Side-chain swaps in a minibinder against a DUF5753 protein

The target was a DUF5753 domain-containing protein from Streptomyces: MFMHSPQDASEAVDLMWDLVTALENGERDYVDCGAELVQLTFVQQPYMMREALAEFERQVALDPDPAGAVSEIVETVRDVIGSPDETF

The starting minibinder was: SKIARKVFRLFNILALLNFIGNAFSELLEAAEESEGEDDKKKEKKIKLYKERLKKVDKRKKKTEKKYKKALKEAEVEEEEEGGEEEEEQ

Predicted structure:
Amino acid sequence: MFMHSPQDASEAVDLMWDLVTALENGERDYVDCGAELVQLTFVQQPYMMREALAEFERQVALDPDPAGAVSEIVETVRDVIGSPDETF
Amino acid sequence: SKIARKVFRLFNILALLNFIGNAFSELLEAAEESEGEDDKKKEKKIKLYKERLKKVDKRKKKTEKKYKKALKEAEVEEEEEGGEEEEEQ
Repeated sequence: MFMHSPQDASEAVDLMWDLVTALENGERDYVDCGAELVQLTFVQQPYMMREALAEFERQVALDPDPAGAVSEIVETVRDVIGSPDETF
Repeated sequence: SKIARKVFRLFNILALLNFIGNAFSELLEAAEESEGEDDKKKEKKIKLYKERLKKVDKRKKKTEKKYKKALKEAEVEEEEEGGEEEEEQ
């Protein structure tokens, strides 16, 4: 597993911060970040996680612009979790 | 197909928004139940998490509308593709 499972809500938000920030800094690939967001989304539902991840990988393989497809997901996350300077 | 990819993307965004909303709800509950913390810091956390939950809810409702529309479009597309034989009746 690329990242450990979050133990509480604070860690879950921090993991999302780190993923989105790394992607925005060019440190992570969009497809890899998208896959990790899918895994995090379903961390409490392992059956759905496996199905969602398999389908994500399938759709990415077929998509002519997979970074573009993931970009909407990442922008949505950034919008709702805010920026680092707003965290206490 | 294009519509199938859109439906999948919107499903993932909805699931992600639900996860984020649950996380902020837990953080809000913890902040409201916190003791020994500076009242000013506690109040700032509560305000922030409520603001985040409002953003999540707004995005979720907007995305739900798009998802339902995309699902209907996908159902129509399937009926038209499979219905090339259905409409003879």

All structures and outcomes here came from a structural model, so they are plausible predictions that no measurement has checked.

The first trial, F19->W + L27->E + R52->F, ranked far worse than the start, which remained the template. Binder F19 had nestled among target M16, L40 and V43, L27 had covered target A9 and S10, and R52 had paired with target E86. The new complex could not be placed reliably, so the responsible swap was unclear.

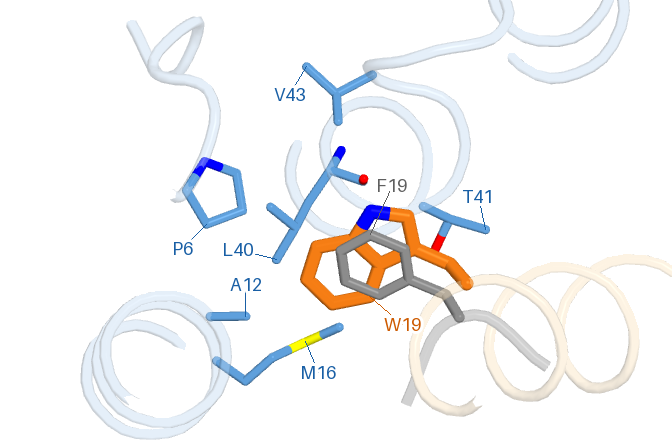
F19->W near target M16, L40 and V43, with the old side chain gray, the new one orange and target residues blue. Dashes in these pictures mark polar contacts in a single prediction; the text follows the consensus of the predictions, so the two can differ.

F11->K + R59->K left the ranking about level and was not kept. Binder F11 had only grazed target F42 and M48, so probably had little to lose. K59 gave up the salt bridge to target D79 but lay against T76 and V80.

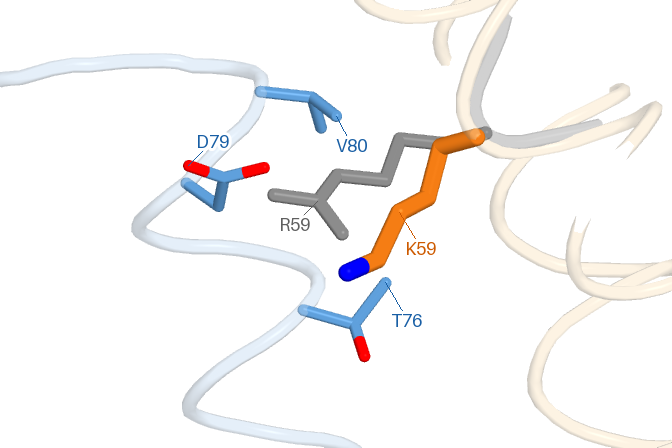
R59->K beside target T76, D79 and V80.

A23->L + R52->K was predicted to strengthen binding and became the template. Alanine had reached only target A9, whereas leucine also covered A12 and V13. Binder K52 retained the hydrogen bond to the target's I81 backbone but lost the salt bridge to E86. Fuller burial of a nonpolar patch seemed the likelier benefit, though neither swap was tested alone.

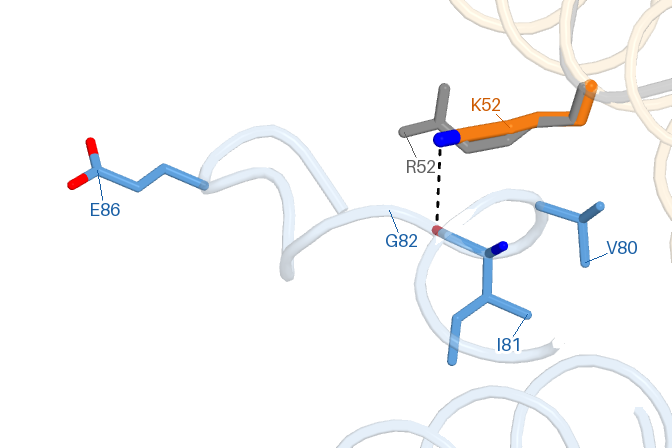
R52->K beside target I81 and E86.

With E26->N + K52->H + K55->I, the design ranked about the same, and the template stood. Binder position 26 still only brushed target A9. H52 hydrogen-bonded to the backbone of target V80 instead of I81, while I55 stayed against target V80 without lysine's bond to the D79 backbone.

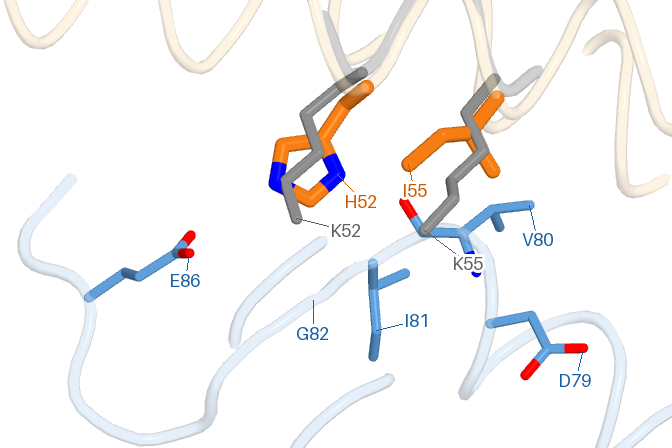
K52->H + K55->I near target D79, V80 and I81.

R5->T + L48->V was less likely to bind, by the model, and was dropped. Threonine traded a salt bridge with target D63 for a hydrogen bond to Q59, and valine lost leucine's contact with target F88. Both replacements may have been too short.

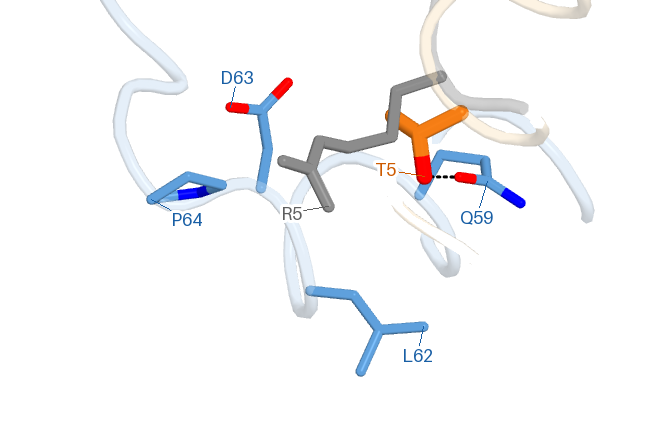
R5->T near target Q59 and D63.

N12->I + E26->Y + V56->I ranked better and was carried forward. Where asparagine had scarcely made contact, binder I12 settled against the hydrophobic target residues V38, F42 and I73. Y26 lay along target S5, P6 and A9 and hydrogen-bonded to the H4 backbone, while I56 stayed on target V80. The gain plausibly came from replacing two loosely engaged polar side chains with ones that buried more surface.

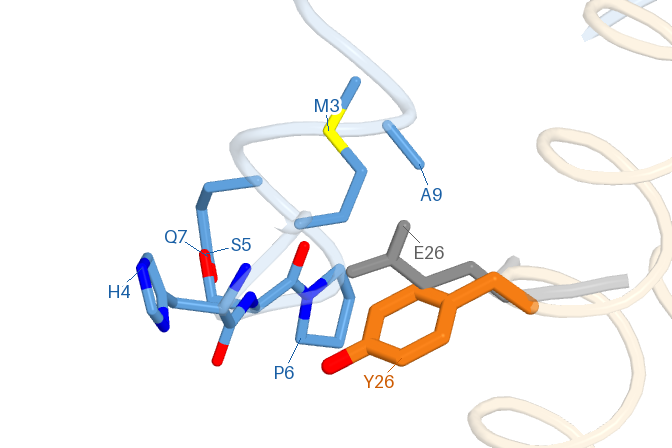
E26->Y beside target H4, S5, P6 and A9.

F19->V + L27->V + R59->M was predicted to weaken binding greatly and was discarded. It removed the ring lying among target M3, M16, L40, T41 and V43, shortened the side chain over target A9 and S10, and took away the charge facing target D79. No dependable binding geometry emerged to show which loss mattered most.

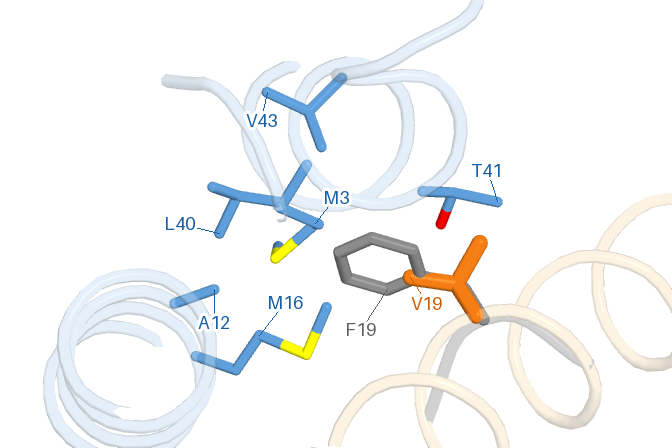
F19->V among target M3, M16, L40 and V43.

R9->I + I12->L made no clear difference to the ranking, so the template stayed. Binder I9 still met target I73 but could not form the salt bridge to E72, and L12 retained only target V38. The contacts did not explain why these losses cost so little.

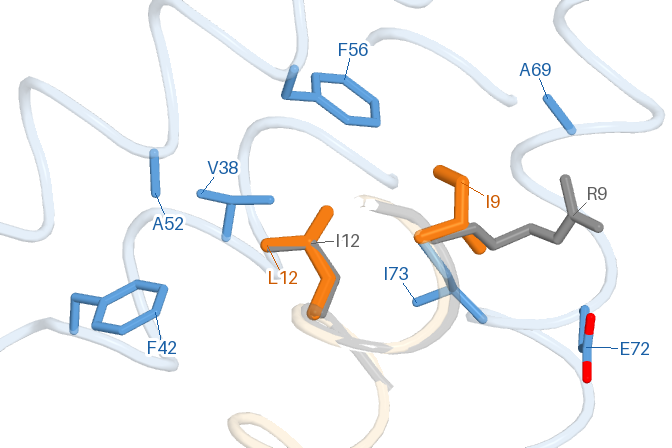
R9->I + I12->L near target V38, F42, E72 and I73.

R9->I + R59->K also ranked level and was not adopted. Binder K59 preserved the salt bridge to target D79, though not the hydrogen bond to T76. Target E72 lost binder R9 but paired with binder K66. Together with the previous trial, this suggested that the charge at position 9 was dispensable.

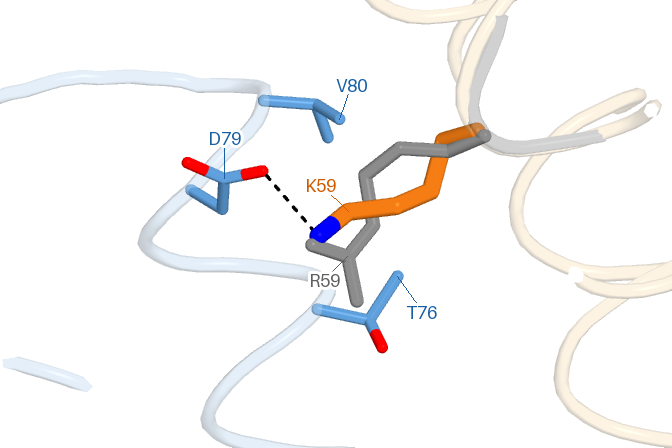
R59->K next to target T76, D79 and V80.

By the model, L16->G + L48->K + I56->Q was far less likely to bind, and it was set aside. Binder L16 had spanned target T41 and V77, whereas glycine hardly reached T41. K48 gained hydrogen bonds to the target backbone at E86 and T87, and Q56 remained on target V80. Those bonds may have been outweighed by glycine leaving a cavity and loosening the helix, or by a polar amide facing valine.

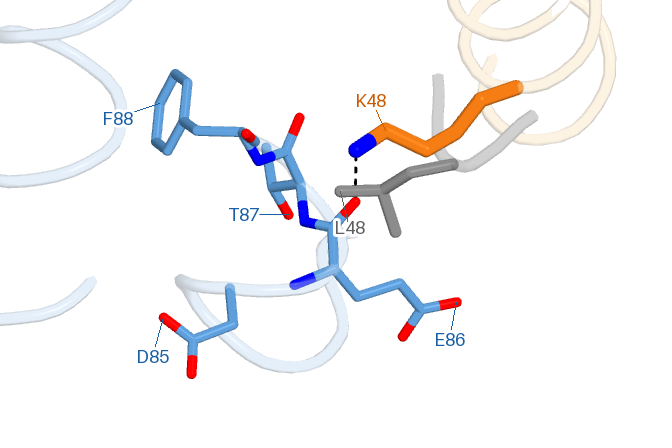
L48->K beside target E86, T87 and F88.

F24->W + K44->R + L48->Y ranked better, giving a new template. Tryptophan kept the contacts with target V13 and I81 and added a hydrogen bond to the V80 backbone, which its ring NH can donate and a phenyl ring cannot. Binder Y48 covered target F88 as well as T87, while R44 only skimmed F88. Either aromatic swap could have supplied the gain.

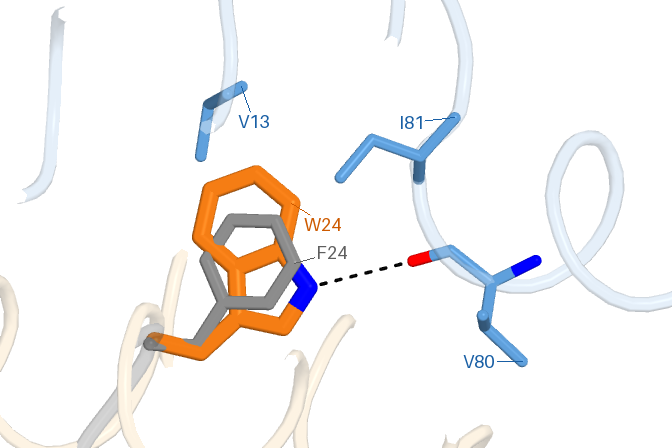
F24->W near target V13, V80 and I81.

Predicted binding weakened sharply with F8->Q + L10->R + A15->Q, which was not kept. Binder F8 had rested on target E55, F56 and Q59, but glutamine held only E55. Q15 stayed against target F42, and R10 gained a salt bridge to target E72. The new charge pair was apparently a poor exchange for aromatic packing.

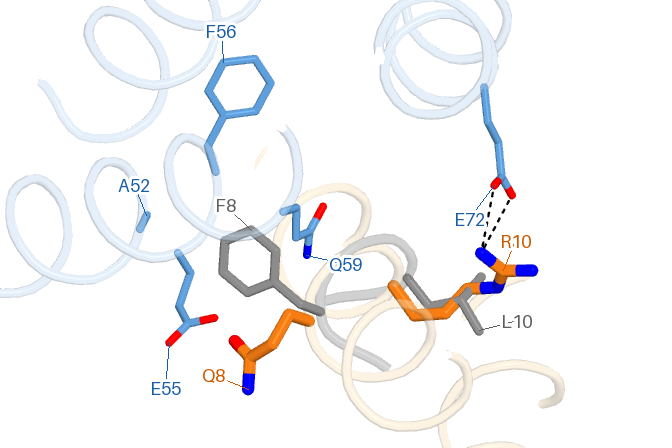
F8->Q + L10->R near target E55, F56, Q59 and E72.

I3->L + I20->L + W24->I ranked far worse, leaving the template in place. Binder position 3 made no lasting contact either way, and L20 touched target I81 instead of V77. I24 lost the hydrogen bond to target V80 and the contact with I81, and scarcely reached V13. Isoleucine looked too small to replace the ring.

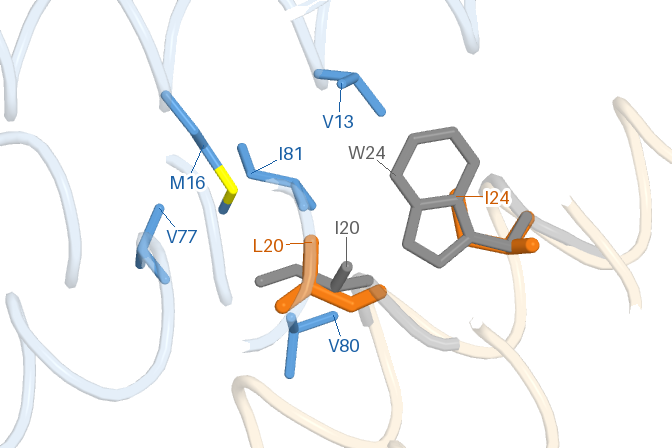
I20->L + W24->I among target V13, V77, V80 and I81.

A4->S + W24->I + I56->V was predicted to weaken binding and was dropped too. S4 still grazed target Q59 and V56 still met target V80, but I24 had no stable partner. A second setback with this isoleucine pointed more firmly to the missing ring.

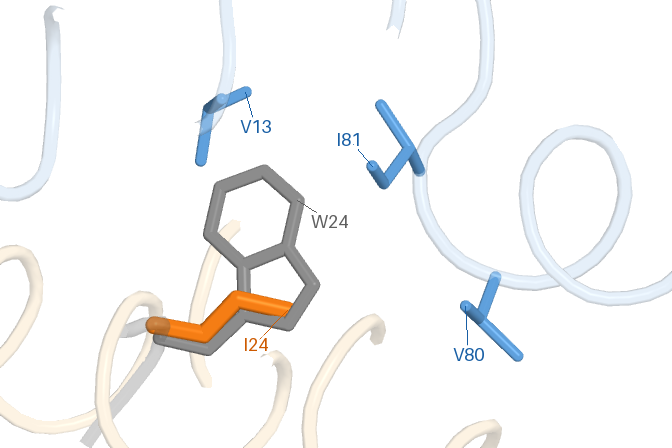
W24->I beside target V13, V80 and I81.

F8->W + F19->P + K45->I was much less likely to bind, by the model, and was discarded. Binder W8 left target E55 and F56 and gained A69. P19 kept only target T41 from the old hydrophobic pocket, while I45 stayed on target F88. Both aromatic sites were disturbed, and proline may also have strained the helix.

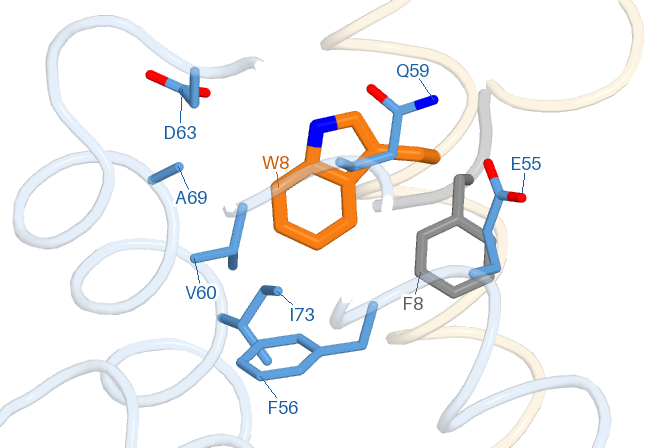
F8->W near target E55, F56, Q59 and A69.

I12->L + I56->Y + R59->S ranked worse, and the template held. L12 again lost target I73, Y56 remained on target V80, and S59 lost the bonds to target T76 and D79. Since L12 and K59 had been tolerated earlier, the short, uncharged serine or the bulky tyrosine seemed the likelier cause.

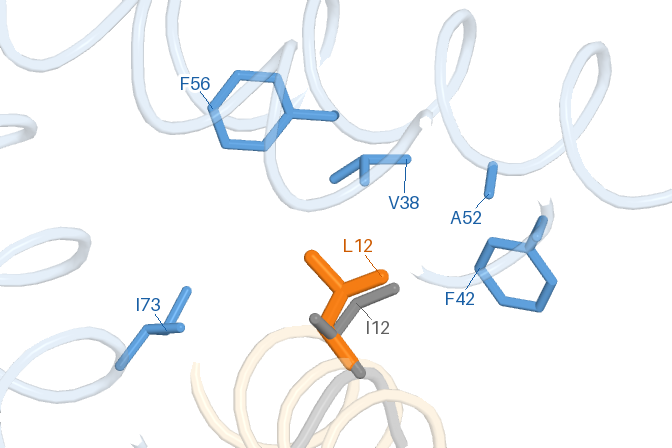
I12->L among target V38, F42 and I73.

F11->K + A15->P + W24->Y left predicted binding about unchanged and was not taken up. K11 lost target F42, while P15 still touched it, a surprising tolerance for proline within a helix. Y24 held target V13 without the bond to V80, suggesting that an aromatic ring mattered more there than that hydrogen bond.

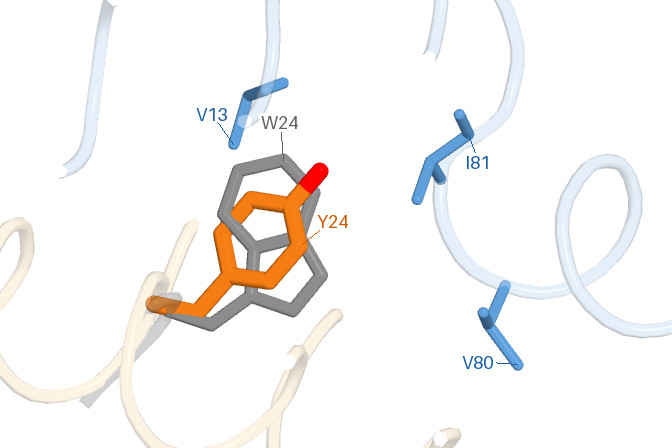
W24->Y beside target V13, V80 and I81.

K6->R + A15->E ranked on a par with the template and did not replace it. Binder R6 only brushed target E72, and E15 lay against target F42 as alanine had, perhaps with its charge turned toward solvent.

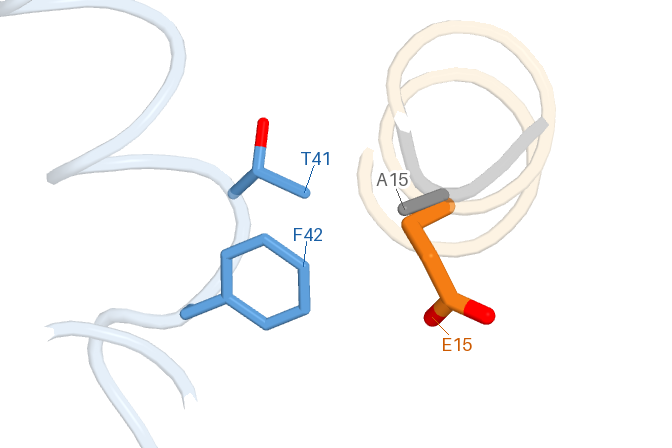
A15->E next to target T41 and F42.

The best design was therefore the template from the eleventh trial, carrying N12->I + A23->L + F24->W + E26->Y + K44->R + L48->Y + R52->K + V56->I. It ranked far better than the start, with a confidently predicted interface.

Its sequence was: SKIARKVFRLFIILALLNFIGNLWSYLLEAAEESEGEDDKKKERKIKYYKEKLKKIDKRKKKTEKKYKKALKEAEVEEEEEGGEEEEEQ

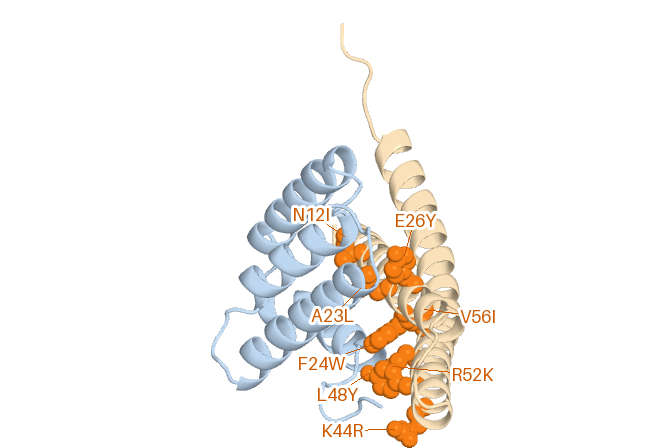
The final complex, with the target pale blue, the binder pale orange and side chains that differ from the start as orange spheres.

Against this target, the predictions favored a broad hydrophobic face on the binder's first helix: phenylalanine at 8 against target F56, leucine at 16 between target T41 and V77, phenylalanine at 19 by target M16, L40 and V43, and an aromatic ring at 24 over target V13. The better-ranked designs extended that face with I12, L23 and Y26. On the second helix, they placed Y48 on target T87 and F88, isoleucine at 56 on target V80, and a long basic side chain at 59 near target D79.

Binder positions 9, 11 and 15 were forgiving. The predictions disfavored designs that replaced F8 or F19, cut L16 to glycine, put isoleucine at 24, or shortened R5 and L48 together, and new polar bonds elsewhere did not rescue lost packing. Because swaps always came in groups, each preference for a single position remained an inference.